# Mutating a nanobody against a glutathione peroxidase

The target is glutathione peroxidase from Janthinobacterium.

Target sequence: MTPMNDTTTLPPLPDRLSIDPSSLYHVAAVFENDVGIRFNDKERLDVEEYCISERWIKVASTKSLDRRGRPLQIKLKGKVEAFYR

Starting nanobody sequence: DVQLVESGGGLVQPGGSLRLSCAASGFTSSIILMGWFRQAPGKEREFIGAIRIGFGAIYYAISERGRFTISRDNSKNTLYLQMNSLRPEDTAVYYCAASTEYIPDLGIASNYSYWGQGTLVTVSS

Here is the predicted structure of the unmutated complex.
């Protein structure tokens, strides 16, 4: 019999998570696993940061560049669901 | 530190298939990007594709024509490159690369900090 909280290798998926290791919202242990994001009920693979409670994802835009010519991050508002595959 | 070791290269006839493996060791929990490059004799390293760890995004070079598939086994820290319908022009040394830092442009080899030794693939009759 396995105690529920003592044996999991899957940390809880946080409300907010970033792929950028320099972000305060980066959690390395979560990214040891295959994490998926659904936005408005459809999976998106281009997500760089999400927040479930604030209902947004950040994606990099190839259509919009900052003043240095780098892709801007665009925040899209909508329903966010995070899950382990 | 992160260490990468490729395997699975060899001699194959045109039309054949190979699966390359890249085993990661060391501080593998810090890896956020893994990819494949190749270098034919006398040419620059060419981006094949990469996976962003965590959210599962797989990106292929624009020139990729659907013969190659990238996948990953999280439990073994292993990246794979499945190559089908091989042609003589696919002959190259194939390299695995990784980064522990965010890289916006996945196709630039100089942005990757960790490299394997390469595995030779020869496609010939």
């Amino acid at each position: 019999m396995t105690p529920m909280n003592d044996t999991t290798t899957l940390p809880p998926l946080p409300d907010r998570l970033s792929i950028d290791p320099s972000s305060l919202y980066h959690v390395a242990a979560v990214f040891e696993n295959d994490v998926g994001i659904r936005f408005n009920d459809k999976e998106r693979l281009d997500v760089e940061e999400y927040c479930i409670s604030e209902r947004w994802i950040k994606v990099a835009s190839t259509k919009s560049l900052d003043r240095r010519g780098r892709p801007l991050q665009i925040k899209l508002k909508g329903k966010v669901e995070a899950f382990y595959r | 530190d992160v260490q990468l070791v490729e395997s699975g290269g060899g001699l194959v006839q045109p039309g054949g298939s190979l699966r390359l493996s890249c085993a990661a060791s060391g501080f593998t929990s810090s890896i956020i990007l893994m990819g494949w490059f190749r270098q034919a004799p006398g040419k620059e390293r060419e981006f094949i594709g990469a996976i962003r760890i965590g959210f599962g995004a797989i990106y292929y070079a624009i020139s990729e024509r659907g013969r190659f598939t990238i996948s990953r086994d999280n439990s073994k820290n292993t990246l794979y490159l499945q190559m089908n319908s091989l042609r003589p022009e696919d002959t190259a040394v194939y390299y695995c690369a990784a980064s522990t830092e965010y890289i916006p442009d996945l196709g630039i080899a100089s942005n990757y900090s960790y490299w394997g030794q390469g595995t030779l693939v020869t496609v010939s009759s």

All structures and binding outcomes described here are computed predictions, not measurements.

## Step 1: A57T

Variant A57T has far higher predicted affinity than the starting nanobody. Binder residue 57 (numbered sequentially along the chain) lies in CDR2, the second binding loop, where alanine only grazes target L45. Threonine rests against target D46 and hydrogen-bonds to the backbone of target V47, while binder Y59 gains contact with target P71. A compact polar side chain probably suits this exposed backbone. The variant becomes the working design.

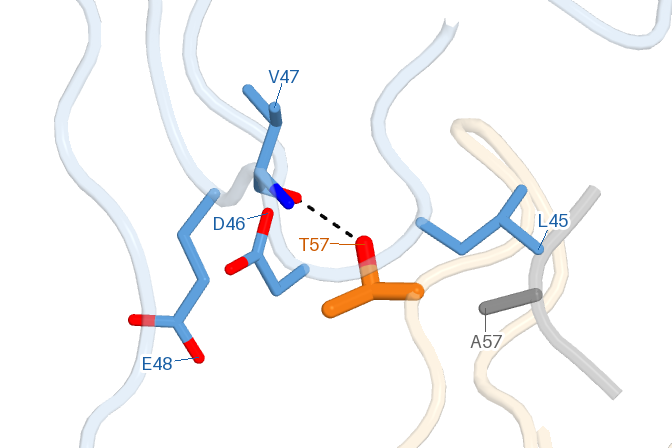
A57T near target L45, D46, V47 and E48, with the old side chain gray, the new one orange and target residues blue. Dashes in these pictures mark polar contacts in a single prediction; only those that persist from model to model count as bonds in the text.

## Step 2: G54L+T57M+Y59I

In brief, the prediction for G54L+T57M+Y59I is far worse, and the working design stands. All three original CDR2 residues make hydrogen bonds: G54 to target V35, T57 to target V47 and Y59 to target E48. The variant cannot be placed reliably on the target. Losing the threonine and tyrosine hydroxyls may contribute, but no single mutation can be blamed.

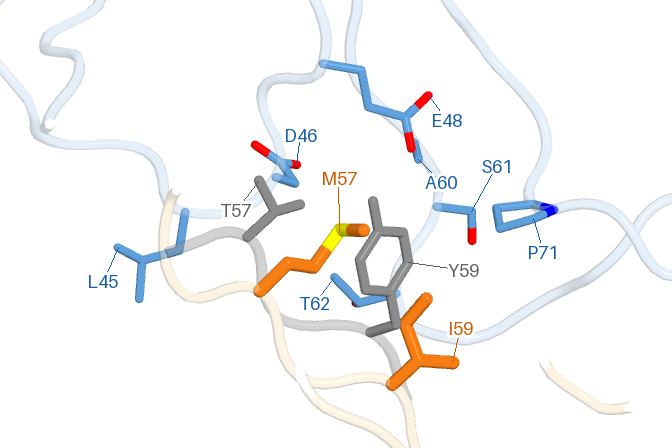
T57M and Y59I near target D46, E48, A60 and P71.

## Step 3: R52E+G56R+D105L

For predicted binding, R52E+G56R+D105L is highly detrimental and is discarded. In the working design, R52 lies against target I19, G56 skims target L45, and D105 in CDR3 sits beside the target loop from R68 to R70. Each mutation alters charge near the interface, but without a dependable model of the complex, the cause stays open.

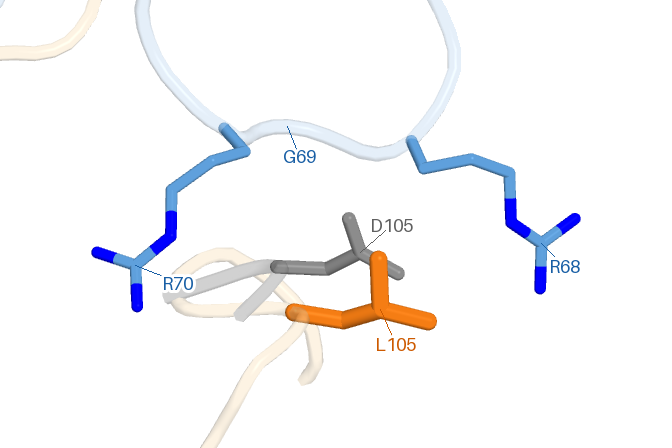
D105L near target R68, G69 and R70.

## Step 4: R52I+Y102E+P104W

R52I+Y102E+P104W is predicted to be a much weaker binder than the working design, which is retained. Beforehand, binder R52 meets target I19, binder Y102 covers target D20 and P21, and binder P104 brushes target R70 and P71. No convincing binding arrangement emerges afterward. Glutamate might be repelled by target D20, though its effect is not isolated.

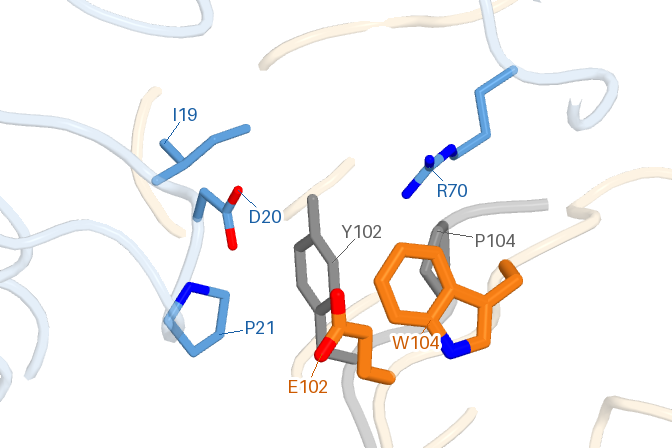
Y102E and P104W near target I19, D20, P21 and R70.

## Step 5: G56V+T57Y+Y102R

Variant G56V+T57Y+Y102R has far lower computed affinity than the working design and is dropped. It enlarges two CDR2 residues facing target L45 to V47 and removes the CDR3 ring lying over target P21. Crowding and lost packing are plausible causes, but the variant's position is too uncertain to confirm either.

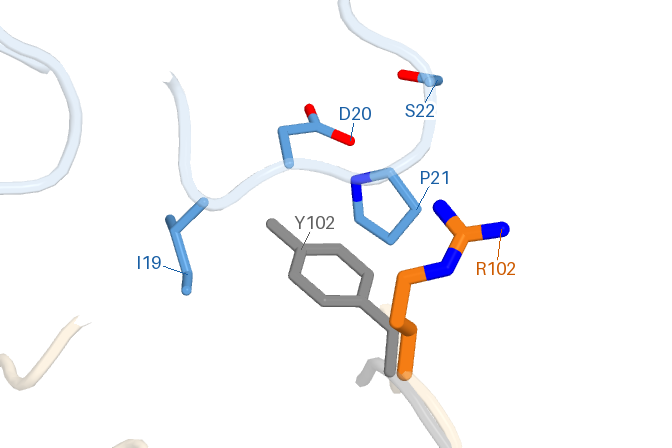
Y102R, laid onto the earlier design's pose, near target I19, D20, P21 and S22.

## Step 6: R52K+T57Y+D105G

The computed verdict on R52K+T57Y+D105G is much worse, so the working design is unchanged. Lysine preserves the charge beside target I19, but tyrosine puts a bulky ring where threonine bonds to target V47, and glycine removes an acid near target R68 and R70. The new contacts cannot be assigned with confidence, and any of the three could contribute.

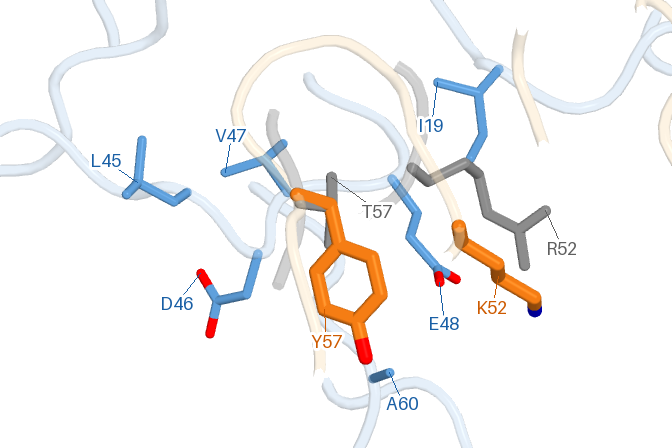
T57Y and R52K near target I19, D46, V47 and E48.

## Step 7: T57N

For modelled binding, T57N is strongly detrimental, and threonine stays. The contacts do not explain this result: asparagine still touches target D46 and bonds to the backbone of target V47, and binder I62 even gains contact with target L65. Apparently the hydrogen bond is not sufficient, and threonine's small, branched shape may matter too.

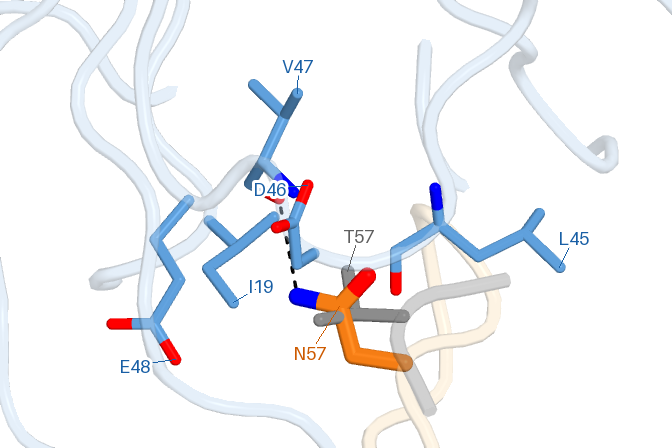
T57N near target D46, V47 and E48.

## Step 8: P104Y

P104Y is expected to be a stronger binder than the working design and is carried forward. Proline at this CDR3 position scarcely reaches target R70 and P71. Tyrosine lies against target D20 and R70 and hydrogen-bonds to D20. Its longer reach and broad ring probably help by engaging two target loops at once.

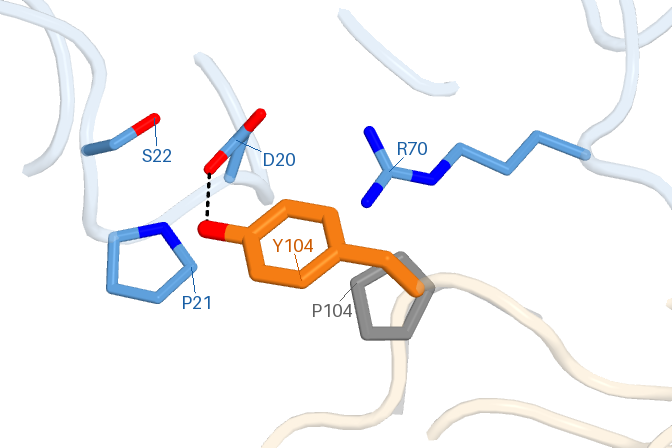
P104Y near target D20, P21, S22 and R70.

## Step 9: I58L

Variant I58L has higher predicted affinity and joins A57T+P104Y in the working design. Either residue at this CDR2 position contacts target L45 and shares a backbone hydrogen bond with it, while a hydrogen bond between binder F55 and target R85 disappears. Leucine's shape may fit more comfortably, but the contacts give no clear reason for the gain.

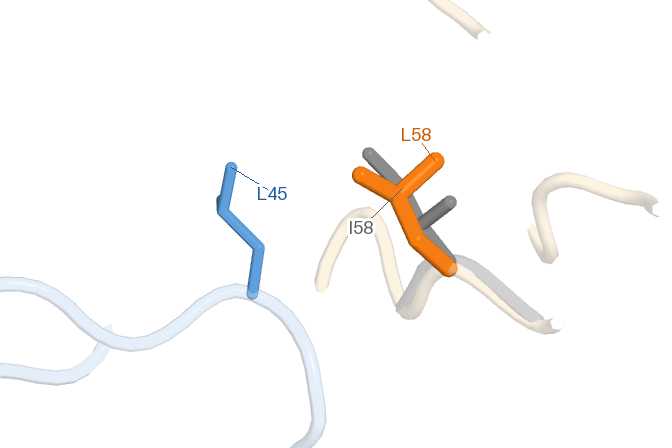
I58L beside target L45.

## Step 10: D105P

In a word, the prediction for D105P is worse, and aspartate remains. Binder D105 now forms a salt bridge with target R70, whereas proline only brushes target G69. Neighbouring binder Y104 gives up its hydrogen bond to target D20 and meets target G69 and P71, and binder I62 leaves target K63. In this setting, the new packing seems not to repay those losses.

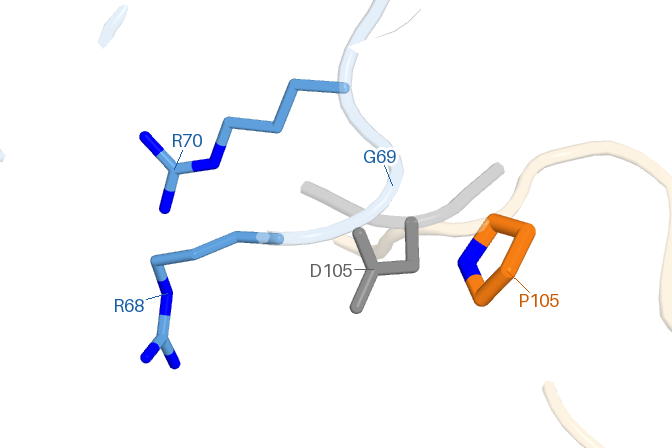
D105P near target R68, G69 and R70.

## Step 11: F55M+T57V+Y104A

For computed binding, F55M+T57V+Y104A is very detrimental and is set aside. Binder F55 fills a largely hydrophobic pocket formed by target L17, I19, F31, V35, I37, V47, E48 and Y50. Methionine reaches only I19, F31, I37 and V47 of that pocket. Valine lacks threonine's hydroxyl and loses the bond to target V47, while alanine forfeits tyrosine's bonds to target D20 and S22. Each loss could matter, and their shares cannot be separated.

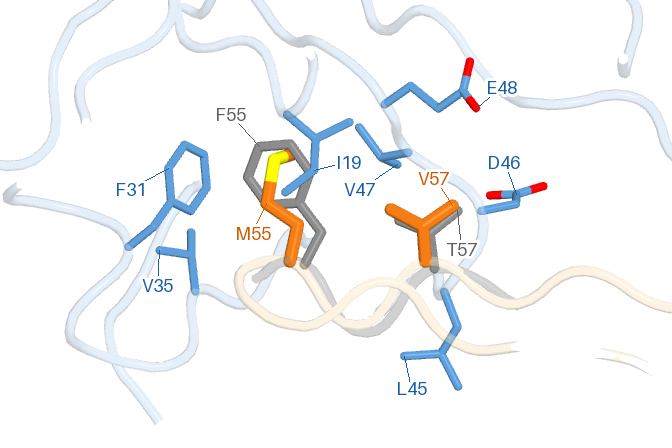
F55M and T57V near target I19, F31, V35, D46 and V47.

## Step 12: Y59K

Y59K is modelled as a much weaker binder than the working design, so tyrosine is kept. Binder Y59 hydrogen-bonds to target E48 and lies against target A60 and P71, but lysine merely skims target T62. The nanobody shifts, and although its R52 gains a salt bridge with target E48, its G54 loses the backbone bond to target V35. The tyrosine probably helps hold CDR2 in position.

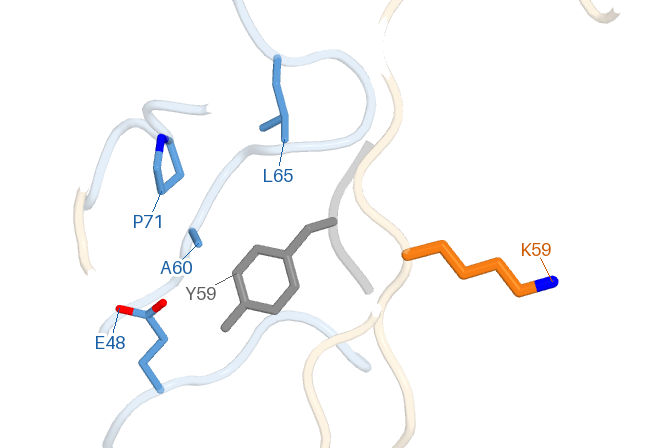
Y59K near target E48, A60, L65 and P71.

## Step 13: I32T

Variant I32T has predicted affinity similar to that of the working design and is not adopted. Neither residue at this CDR1 position touches the target consistently, which may explain the tolerance. A new backbone hydrogen bond between binder G107 and target G69 brings no evident advantage.

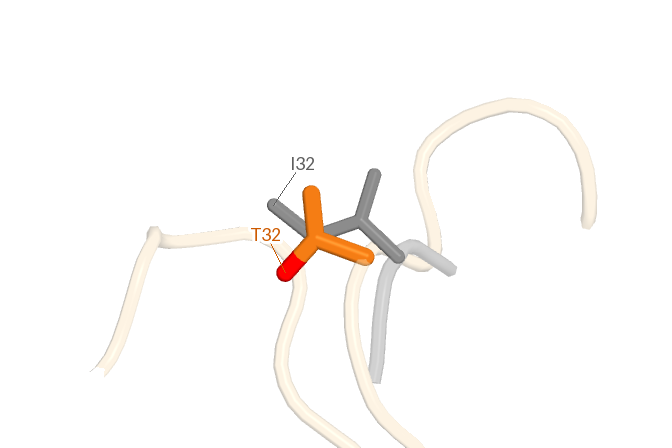
I32T, with no target residue close enough to be drawn.

## Step 14: G56P

Put briefly, G56P is far worse in the prediction, and glycine stays. Glycine lightly contacts target L45, and proline adds only glancing contacts with target V35 and R85, which do not explain the drop. Proline's ring may forbid a backbone shape needed next to binder F55.

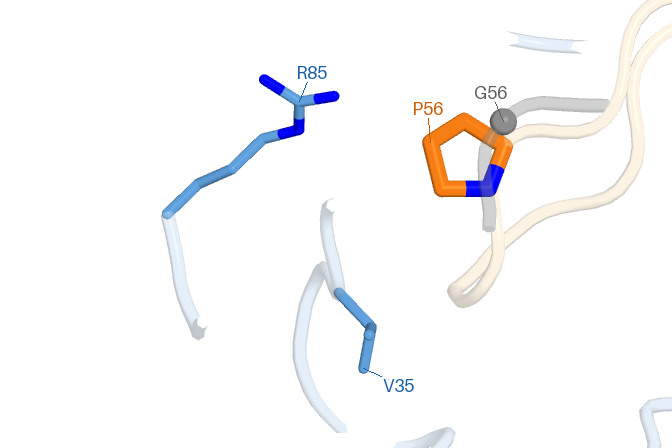
G56P near target V35 and R85.

## Step 15: R52F+G54N+D105Q

For predicted binding, R52F+G54N+D105Q is severely detrimental and is not kept. Phenylalanine preserves the contact with target I19, and asparagine retains the backbone bond to target V35 while reaching target F31. Glutamine trades the salt bridge with target R70 for a bond to the backbone of target R68, and binder Y104 loses its bonds to target D20 and S22. These losses or strain in CDR2 might contribute, but the cause is unresolved.

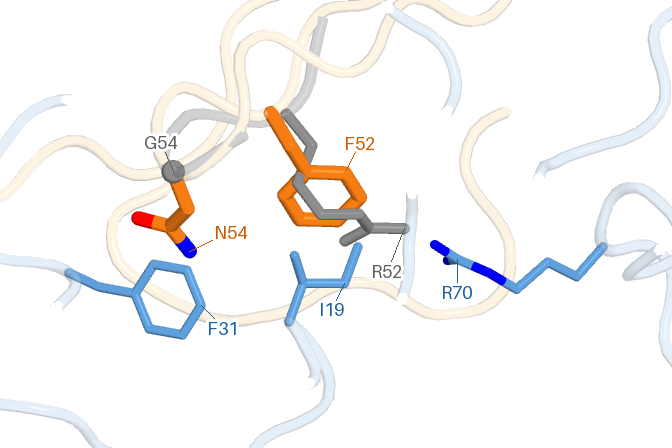
G54N and R52F near target I19, F31 and R70.

## Step 16: T57P+Y102F+Y104E

T57P+Y102F+Y104E is expected to bind much more weakly than the working design and is rejected. No trustworthy placement is found. Proline cannot donate threonine's hydrogen bond to target V47, phenylalanine removes a hydroxyl near target D20 and P21, and glutamate brings a like charge toward target D20. The first and third look more disruptive chemically, but neither is tested alone.

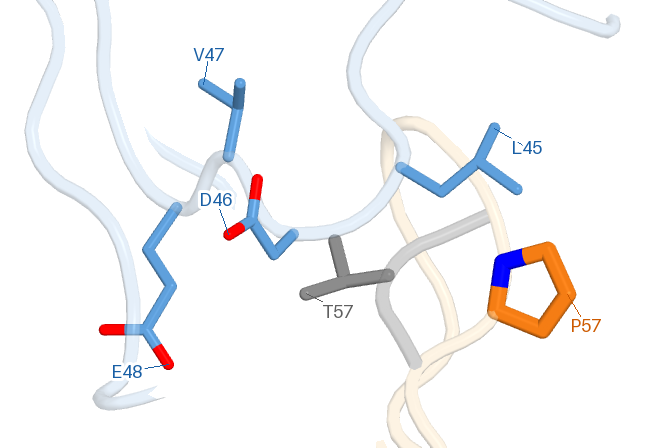
T57P near target L45, D46, V47 and E48.

## Step 17: I32T+D105P+A109P

Variant I32T+D105P+A109P has higher predicted affinity and becomes the working design. Binder P105 gives up the salt bridge with target R70 and settles against target G69. Binder Y104 loses its bonds to target D20 and S22 but gains contact with target P71. Binder positions 32 and 109 make no lasting target contact before or after.

Alone, I32T is predicted to be neutral and D105P detrimental, so the gain points to A109P or to the combination. The prolines might stiffen CDR3 in a useful shape, although the contacts do not establish this.

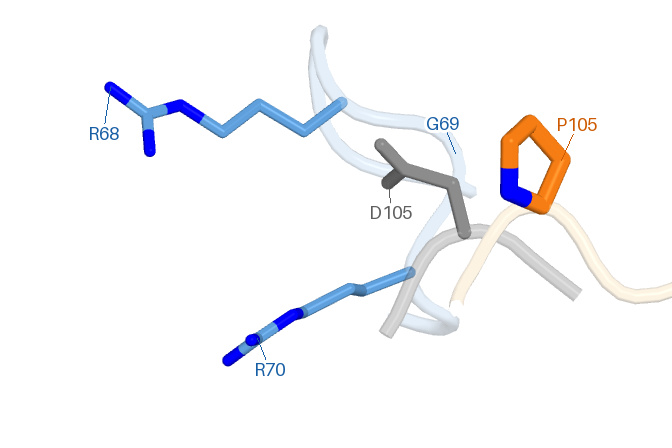
D105P, one of the three mutations, near target R68, G69 and R70.

## The final design: I32T+A57T+I58L+P104Y+D105P+A109P

The design from step 17 is the best overall, with far better predicted binding than the start and a confidently modelled interface.

Final sequence: DVQLVESGGGLVQPGGSLRLSCAASGFTSSITLMGWFRQAPGKEREFIGAIRIGFGTLYYAISERGRFTISRDNSKNTLYLQMNSLRPEDTAVYYCAASTEYIYPLGIPSNYSYWGQGTLVTVSS

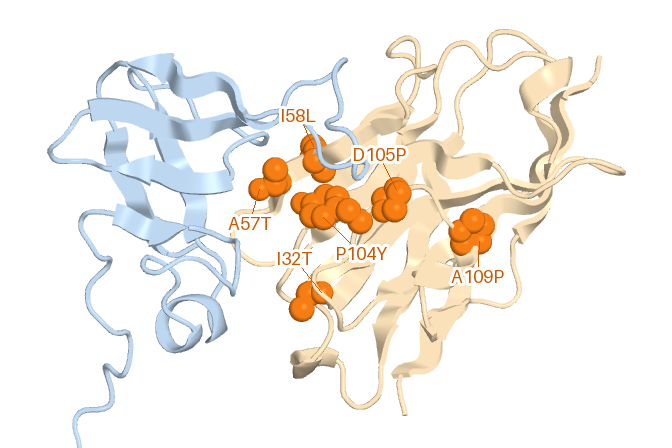
The whole final complex, with the target pale blue, the binder pale orange and side chains that differ from the start as orange spheres.

## What the predictions favor

The predictions favor an interface built on CDR2. Aromatic F55 fills the target's hydrophobic pocket, while binder G54 and L58 pair with the backbones of target V35 and L45. Among the residues tried, the binder does best with flexible glycine at 56, compact, hydrogen-bonding threonine at 57, leucine at 58 and tyrosine at 59, facing target E48.

In CDR3, the favored arrangement has Y102 over target I19 to P21 and Y104 against target R70 and P71. Proline at 105 is favored only alongside I32T+A109P. Around this core, binder R52 and I62 touch target I19 and L65 respectively, and framework residues R72 and N74 make polar contacts with target D34.

The clearest substitutions to avoid in the binder are proline at 56, asparagine at 57 and lysine at 59. Combinations that replace R52, G54, F55, T57 or Y102 also have much weaker predicted binding, although they do not reveal the cost of each mutation separately.